Reading a nanobody interface on TonB

The surface our nanobody covers is made of several strands, a neighbouring stretch of helix and the loops around them. It belongs to the energy transducer TonB from Dysgonomonas. Every structure here is modeled and every effect on binding is an estimate, with none checked by experiment.

Target sequence: MRSMFFYLFFYIAIICNAQTNGNVLITTEPMPTYPGGESALYSFIEKNLEYPKSVQKQGIEGQVVVQFNIAPNGEVVNVRIKEGLESSCDSAVVRMVKMMPKWIPVNKNRLSDEFTLPVIFKLKSE

Starting nanobody: QVQLVESGGGLVQVGGSLRLSCVVSGSSIDYYTLGWYRQAPGKRREMVADITYVDITTYAGSVKGRFTISRDNAKKTSYLQMNNVKPEDTGVYYCRLLFLREYWGQGTQVTVSS

Predicted starting complex, target first:
């Protein structure tokens, strides 16, 4: 009887500690925002992404994953490709990200944490 | 805050089937690319499947024709249907959520036994 109750309390304590210690905090620090929010960012991508004609003719679709940081003055910096699709698509994404307006910074004293943005190349069905 | 919780892992026999789920809290998933990755002991984490918010899917060659990724934006859930599993499918499976930031779950163990 005493050992059985001891194991039950011990299990409850372990579960509570495990739930509070690891799974909650990826980051609590606020990040810079794109002016006008996520919908404005999506509209910017739609308007400014160049889908190379040669890639379209080959029927190549997919995503390019680009990474960048936001400087304290809101400028996009450190633009690099994490996951490529095709070299001309990758270059088009880098050019587009470099055309972004200044973002709204949160910390005026340091570079933002890294952003990771999927950019989709999809052929129009009609 | 965004949290990802995988479920559906466990022991499965060679040739069997298993469905993994990843439930997202703290955000919608409407604009996100959803992914499943796996890691076997002593190996690097590798991509298994991705699905974009416009339903373009990509699969690792080793799982094509056997695994299917899907999404339910209303339930904020990603699914990986694993069919005809093989011993080399053993590992910890992680879901990934990607738009502006990259979020990972804690993983769910899949063990394929003979």
């Amino acid at each position: 009887m005493r050992s059985m109750f001891f194991y039950l309390f011990f299990y409850i304590a372990i579960i509570c500690n495990a739930q509070t210690n690891g799974n909650v905090l990826i980051t609590t620090e606020p990040m810079p925002t794109y002016p006008g929010g996520e919908s404005a960012l999506y509209s910017f991508i739609e308007k400014n992404l160049e889908y190379p004609k040669s890639v379209q003719k080959q029927g190549i679709e997919g995503q390019v994953v680009v990474q960048f940081n936001i400087a304290p003055n809101g400028e996009v910096v450190n633009v690099r490709i994490k996951e490529g699709l095709e070299s001309s698509c990758d270059s088009a994404v880098v050019r587009m990200v470099k055309m972004m307006p200044k973002w709204i910074p949160v910390n005026k004293n340091r570079l933002s944490d890294e952003f990771t943005l999927p950019v989709i190349f999809k052929l129009k069905s009609e | 805050q965004v949290q990802l919780v995988e479920s559906g892992g466990g022991l499965v026999q060679v040739g069997g089937s298993l469905r993994l789920s990843c439930v997202v809290s703290g955000s919608s998933i409407d604009y996100y690319t959803l992914g499943w990755y796996r890691q076997a002991p002593g190996k690097r984490r590798e991509m298994v499947a991705d699905i974009t918010y416009v339903d373009i899917t990509t699969y690792a060659g080793s799982v094509k024709g056997r695994f299917t990724i899907s999404r339910d934006n209303a339930k904020k859930t990603s699914y990986l249907q694993m069919n005809n599993v093989k011993p080399e499918d053993t590992g910890v499976y992680y879901c990934r959520l990607l738009f502006l930031r990259e979020y990972w779950g804690q993983g769910t163990q899949v063990t394929v036994s003979s």

Residues are numbered sequentially along each chain, without an antibody numbering scheme, and CDR1, CDR2 and CDR3 are the nanobody's binding loops. In each round a script makes one change to the parent sequence, meaning the best design so far.

1. True or false: with valine in place of Phe99 in CDR3, the nanobody is predicted to outperform the parent sequence. Result: False, it is predicted to bind far worse. Phenylalanine rests against the target's Glu38 and Leu117, whereas the valine variant cannot be placed reliably on TonB. Valine is also hydrophobic, but probably too short to span the space between helix and strand. Phe99 stays.

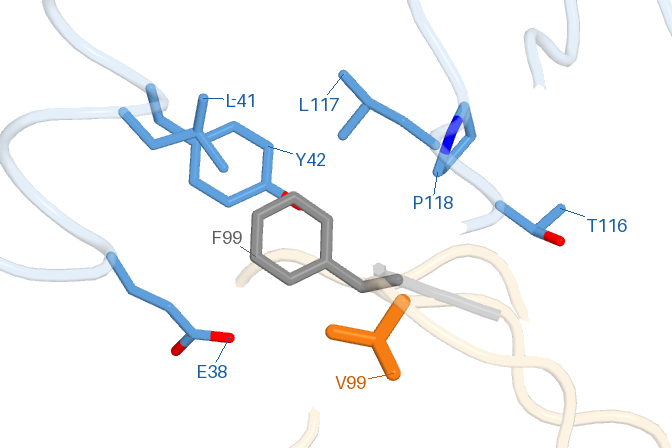
Valine in place of Phe99 near the target's Glu38, Leu41, Tyr42 and Leu117, with the old side chain gray, the new one orange and target residues blue. Throughout, dashed lines are the polar contacts of just the one model drawn; the text goes by what most predictions agree on, which may be fewer bonds.

2. A basic question: what does lysine in place of Thr58, in CDR2, do to predicted affinity? Result: It raises it, and Lys58 joins the parent sequence. Neither threonine nor lysine touches TonB consistently. Elsewhere, the nanobody's Phe99 picks up the target's Leu41, but nothing at position 58 itself explains the gain.

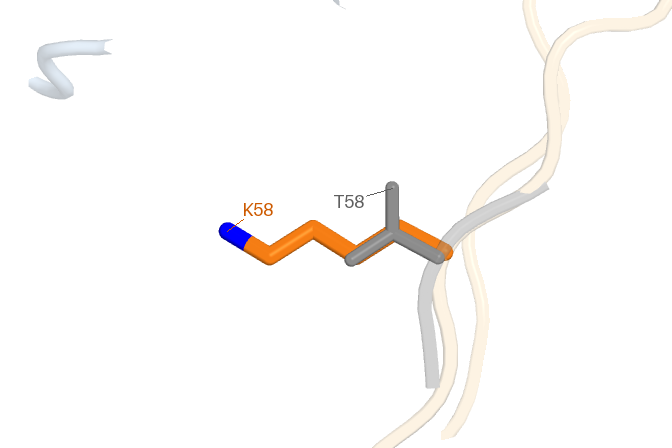
Lysine in place of Thr58, with no target residue near enough to draw.

3. How would you describe the predicted impact of serine in place of Leu100, in CDR3? Result: Positive, and Ser100 is carried forward. Leucine touches the target's Leu41, Trp103, Phe115 and Leu117. Serine keeps only Phe115, along with the backbone-to-backbone hydrogen bond to the target's Thr116. Its neighbours gain, however: Phe99 reaches Phe115, and Arg101 forms a salt bridge with the target's Asp113. The smaller residue may let the loop settle better, outweighing lost packing here and at the nanobody's Ile56 and Leu98.

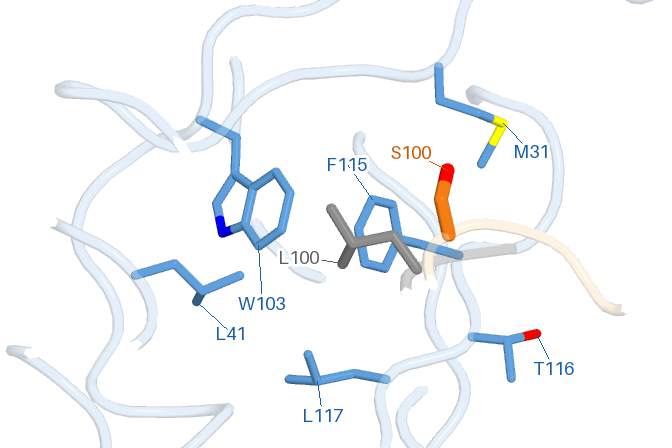
Serine in place of Leu100, with the target's Leu41, Trp103, Phe115, Thr116 and Leu117.

4. True or false: lysine in place of Tyr31, in CDR1, would beat the parent sequence in modeled binding. Result: False, the two roughly tie, so Tyr31 remains. Tyrosine lies against Glu38 and Tyr42 on the target's helix. Lysine gives up Glu38, still leans on Tyr42 and adds a hydrogen bond to it involving the backbone. The trade appears even.

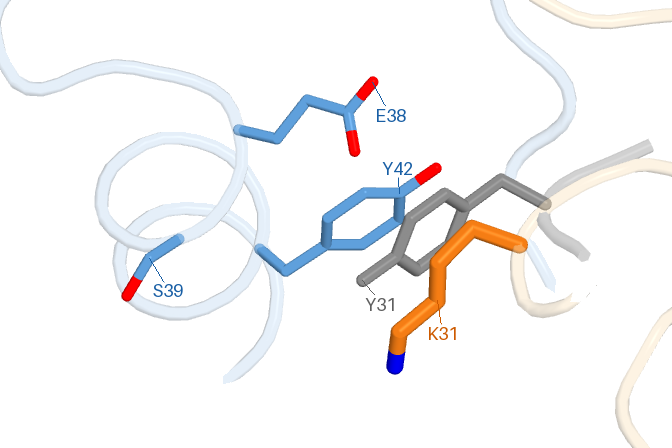
Lysine in place of Tyr31, beside the target's Glu38, Ser39 and Tyr42.

5. What does glutamate in place of Tyr53, in CDR2, do to predicted affinity? Result: It leaves it about the same, and Tyr53 is kept. The ring touches the target's Tyr42 and Ile120, while glutamate touches only Ile120. This suggests that the meeting of the two tyrosines contributes little.

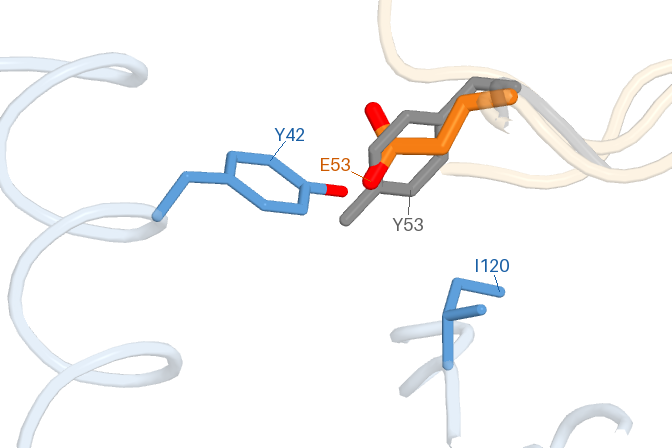
Glutamate in place of Tyr53, with the target's Tyr42 and Ile120.

6. How would you expect phenylalanine in place of Arg101, in CDR3, to affect binding? Result: The predicted impact is strongly negative, and the change is dropped. Arginine engages the target in three ways: a salt bridge with Asp113, a hydrogen bond to the backbone of Glu29, and packing against Met31 and Asp113. Phenylalanine retains only Met31. Its ring has neither charge nor a hydrogen bond donor, which likely accounts for the loss.

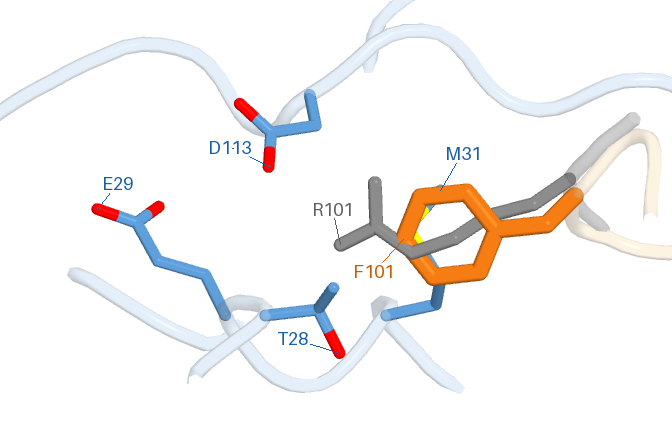
Phenylalanine in place of Arg101, near the target's Glu29, Met31 and Asp113.

7. True or false: serine in place of Arg101 is predicted to improve on the parent sequence. Result: False, it is predicted to underperform, so Arg101 stays. Serine loses the target's Glu29, Met31 and Asp113 and merely grazes Thr116. Since both a large ring and a small polar group fall short, this site seems to call for arginine's combination of reach and positive charge.

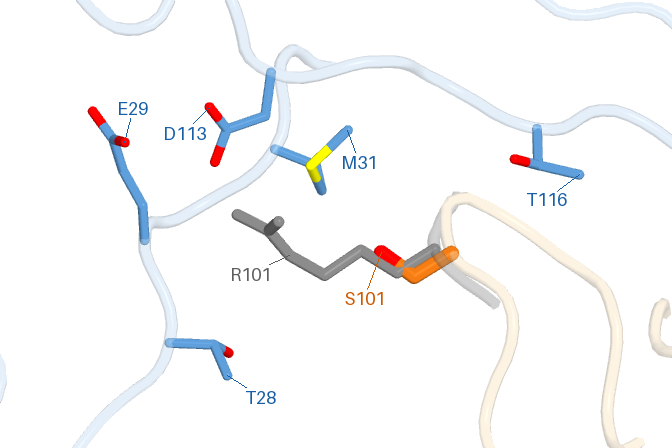
Serine in place of Arg101, with the target's Glu29, Met31, Asp113 and Thr116.

8. What happens to computed affinity with phenylalanine in place of Ile56, in CDR2? Result: It falls, and Ile56 is retained. Isoleucine sits against the target's loop residues Glu61 and Lys122. Phenylalanine keeps Glu61 but exchanges Lys122 for Gly62. A compact, branched side chain may fit along the lysine's carbon chain better than a flat ring.

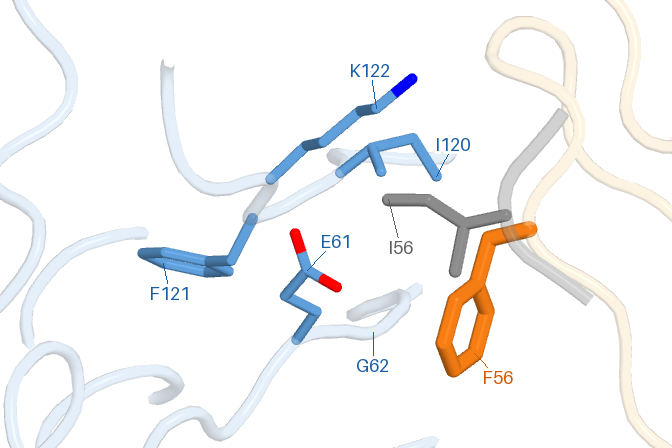
Phenylalanine in place of Ile56, beside the target's Glu61, Gly62 and Lys122.

9. How would you rate the modeled effect on binding of arginine in place of Leu98, in CDR3? Result: Very negative, so the parent sequence stands. Leucine meets Val65 on a target strand, one hydrophobic side chain against another. With arginine, no dependable arrangement of the complex emerges. Plausibly, a long charged group is costly to bury there.

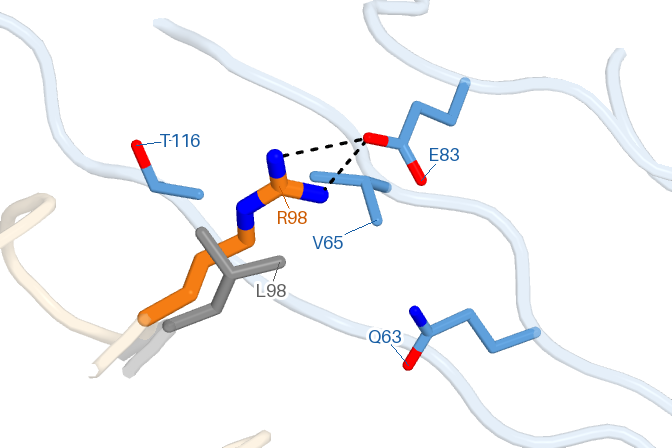
Arginine in place of Leu98, near the target's Gln63, Val65, Glu83 and Thr116.

10. True or false: serine in place of Thr52, in CDR2, would outdo the parent sequence in predicted binding. Result: False, they come out about level, and Thr52 is kept. Both residues touch the target's Ile120. Serine is threonine without its methyl group, so that group appears dispensable.

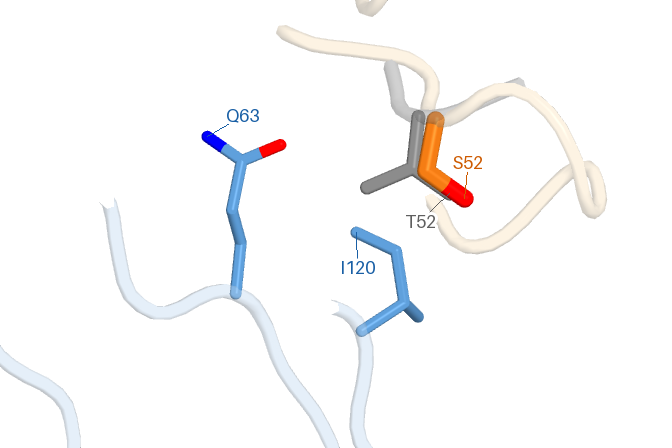
Serine in place of Thr52, with the target's Gln63 and Ile120.

11. What does aspartate in place of Glu102, in CDR3, do to predicted affinity? Result: It reduces it, and Glu102 stays. Both acids form a salt bridge with the target's Lys82, and aspartate even escapes glutamate's closeness to the like-charged Glu83. However, the nanobody's Arg96 now lies near Lys82, positive beside positive. The shorter acid may hold this cluster of charges in a poorer arrangement.

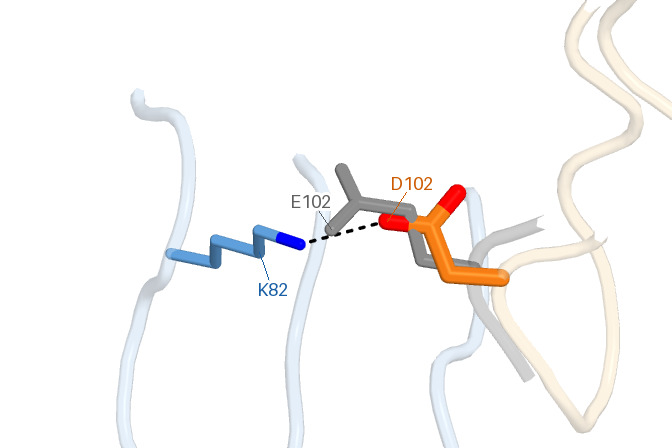
Aspartate in place of Glu102, next to the target's Lys82.

12. How would you describe the predicted impact of asparagine in place of Thr33, in CDR1? Result: Sharply negative, and the change is discarded. Threonine both hydrogen bonds to the target's Gln63 and nestles against it. Asparagine keeps the bond but shifts its packing to the target's Pro118. Elsewhere, the nanobody's Arg96 loses its salt bridge with Glu83, and Arg101 its packing on Asp113. Preserving one hydrogen bond seems insufficient when the surrounding fit shifts.

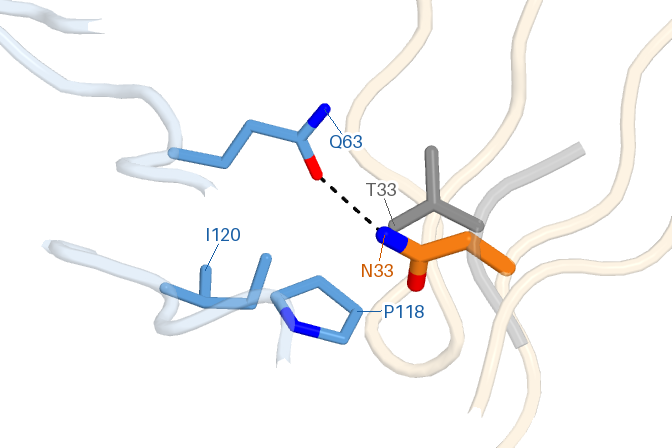
Asparagine in place of Thr33, with the target's Gln63, Pro118 and Ile120.

13. True or false: aspartate in place of Thr52 is predicted to bind TonB better than the parent sequence. Result: False, it is predicted to bind much worse, and Thr52 stays. Both touch the target's Ile120, so the contacts alone do not explain the drop. One possibility is that aspartate sheds water beside this hydrophobic residue without finding a partner for its charge.

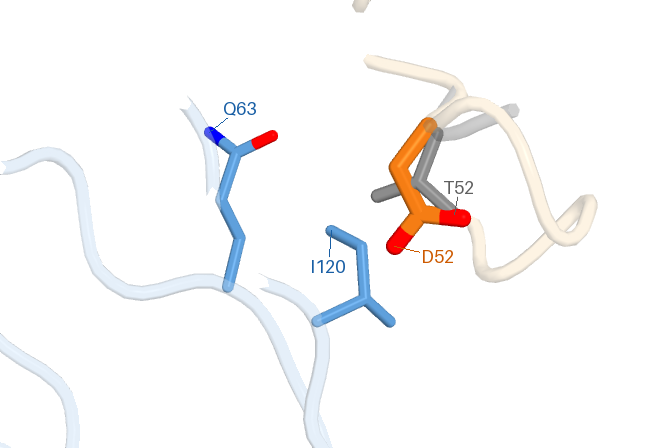
Aspartate in place of Thr52 near the target's Gln63 and Ile120, with the old binder laid onto the new pose.

14. And what does lysine in place of Thr52 do to modeled affinity? Result: It lowers it, leaving the parent sequence unchanged. Lysine keeps the target's Ile120 and adds Gln63, but the nanobody's Glu102 loses its salt bridge with Lys82. With serine tolerated and both charges disfavored, position 52 appears to suit a small, neutral residue.

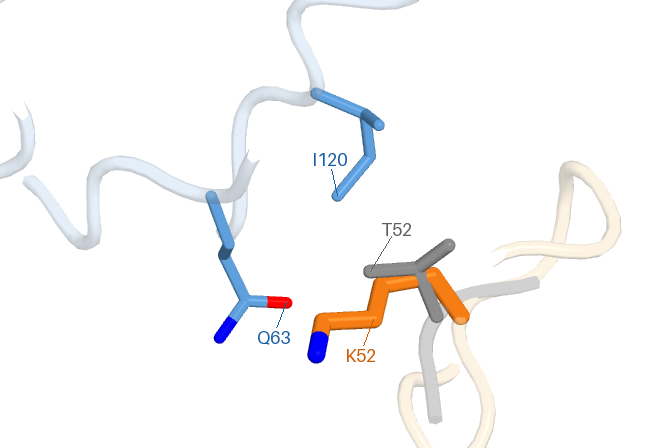
Lysine in place of Thr52, beside the target's Gln63 and Ile120.

15. What impact on binding would you expect from tryptophan in place of Arg96, in CDR3? Result: Negligible, by the prediction, so Arg96 remains. Arginine forms a salt bridge with the target's Glu83, while tryptophan makes no lasting contact. The nanobody's Lys58 now pairs with Glu83 instead, and its Asp50 and Glu102 no longer crowd that acid. These shifts may offset the loss.

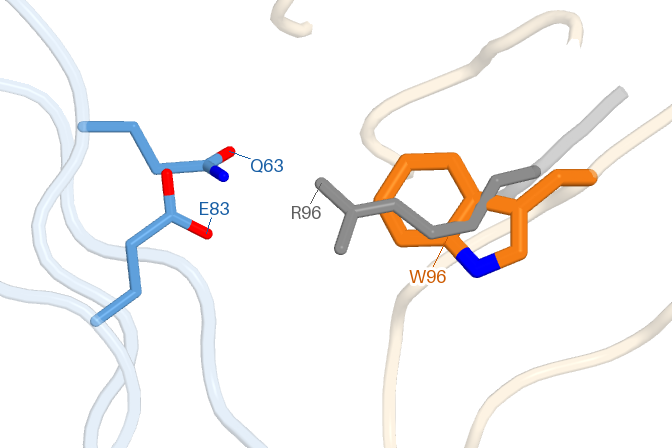
Tryptophan in place of Arg96, with the target's Gln63 and Glu83.

16. True or false: serine in place of Ile29, in CDR1, would outperform the parent sequence in computed binding. Result: True, and Ser29 enters the parent sequence. Isoleucine has no consistent contact with TonB, whereas serine hydrogen bonds to Glu38 on the target's helix. A hydroxyl is a natural partner for an acid, and this added bond is a likely source of the gain.

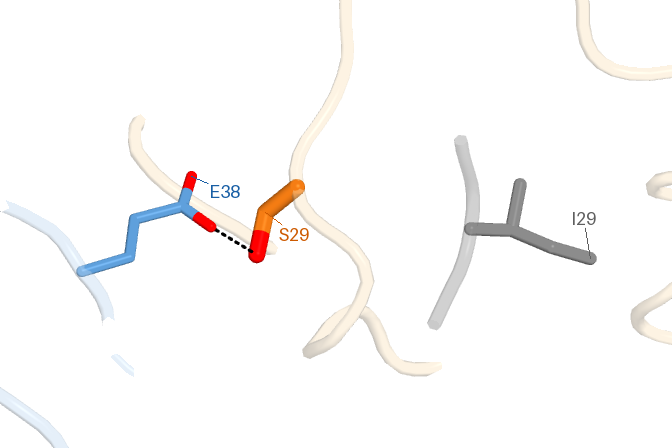
Serine in place of Ile29 near the target's Glu38, with the old binder laid onto the new pose.

17. What does leucine in place of Thr33 do to predicted affinity? Result: It reduces it, and Thr33 is kept. Leucine touches the target's Gln63 and Pro118, but its side chain cannot make threonine's hydrogen bond to Gln63. Recall that asparagine keeps that bond and fares poorly too. Both replacements are larger and reach Pro118, suggesting that threonine's compact shape matters.

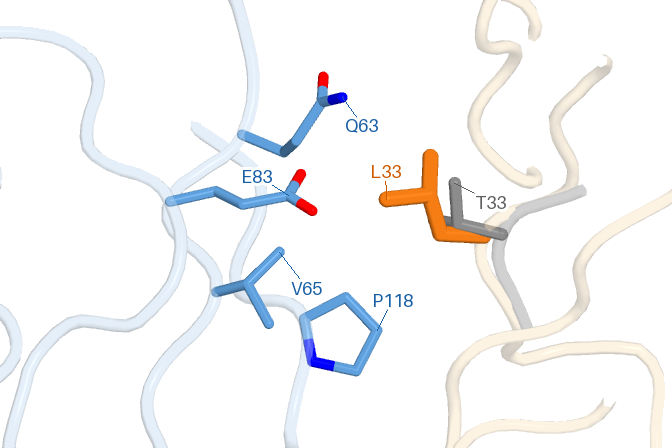
Leucine in place of Thr33, with the target's Gln63, Val65, Glu83 and Pro118.

18. With Ser29 now present, how would you describe the predicted impact of lysine in place of Tyr31? Result: Negligible, and Tyr31 stays. As in round 4, lysine loses the target's Glu38, keeps Tyr42 and gains a backbone hydrogen bond with it. The repeat suggests that an aromatic ring is optional here.

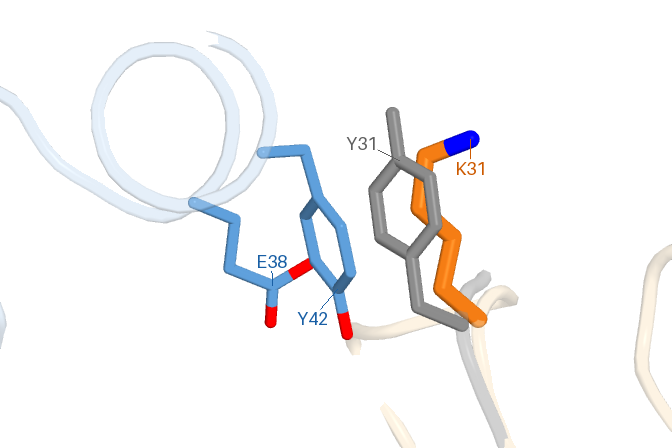
Lysine in place of Tyr31, beside the target's Glu38 and Tyr42.

The best design overall comes from round 16 and carries Ser29, Lys58 and Ser100. It is predicted to bind far better than the starting nanobody, and its interface is modeled with confidence.

Final nanobody: QVQLVESGGGLVQVGGSLRLSCVVSGSSSDYYTLGWYRQAPGKRREMVADITYVDITKYAGSVKGRFTISRDNAKKTSYLQMNNVKPEDTGVYYCRLLFSREYWGQGTQVTVSS

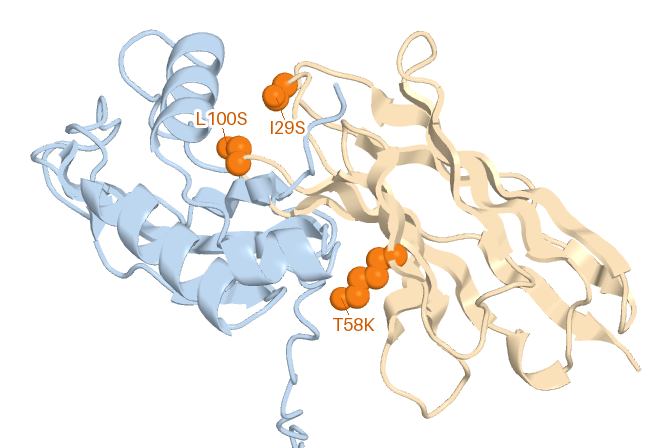
The whole final complex, with the target pale blue, the nanobody pale orange and the side chains that differ from the start as orange spheres.

So what does this target want from a binder? The predictions put much of the weight on CDR3. They favor hydrophobic Leu98 against the target's Val65, and a large ring at position 99, which in the final design touches the target's Glu38, Leu41, Tyr42, Phe115 and Leu117. Next come a small serine at 100, its backbone paired with the target's Thr116, arginine at 101 for the target's Asp113 and Glu29, and glutamate at 102 for its Lys82.

In the other loops, they favor serine at 29 for the target's Glu38, threonine at 33 for its Gln63, a small neutral residue at 52 against its Ile120, and isoleucine at 56 beside its Lys122. Lysine is preferred to threonine at 58, for unclear reasons, while positions 31, 53 and 96 tolerate the replacements tried.

The predictions argue against shrinking Phe99 or Glu102, enlarging Thr33 or Ile56, removing the charge of Arg101, and placing a charge at 52 or arginine at 98.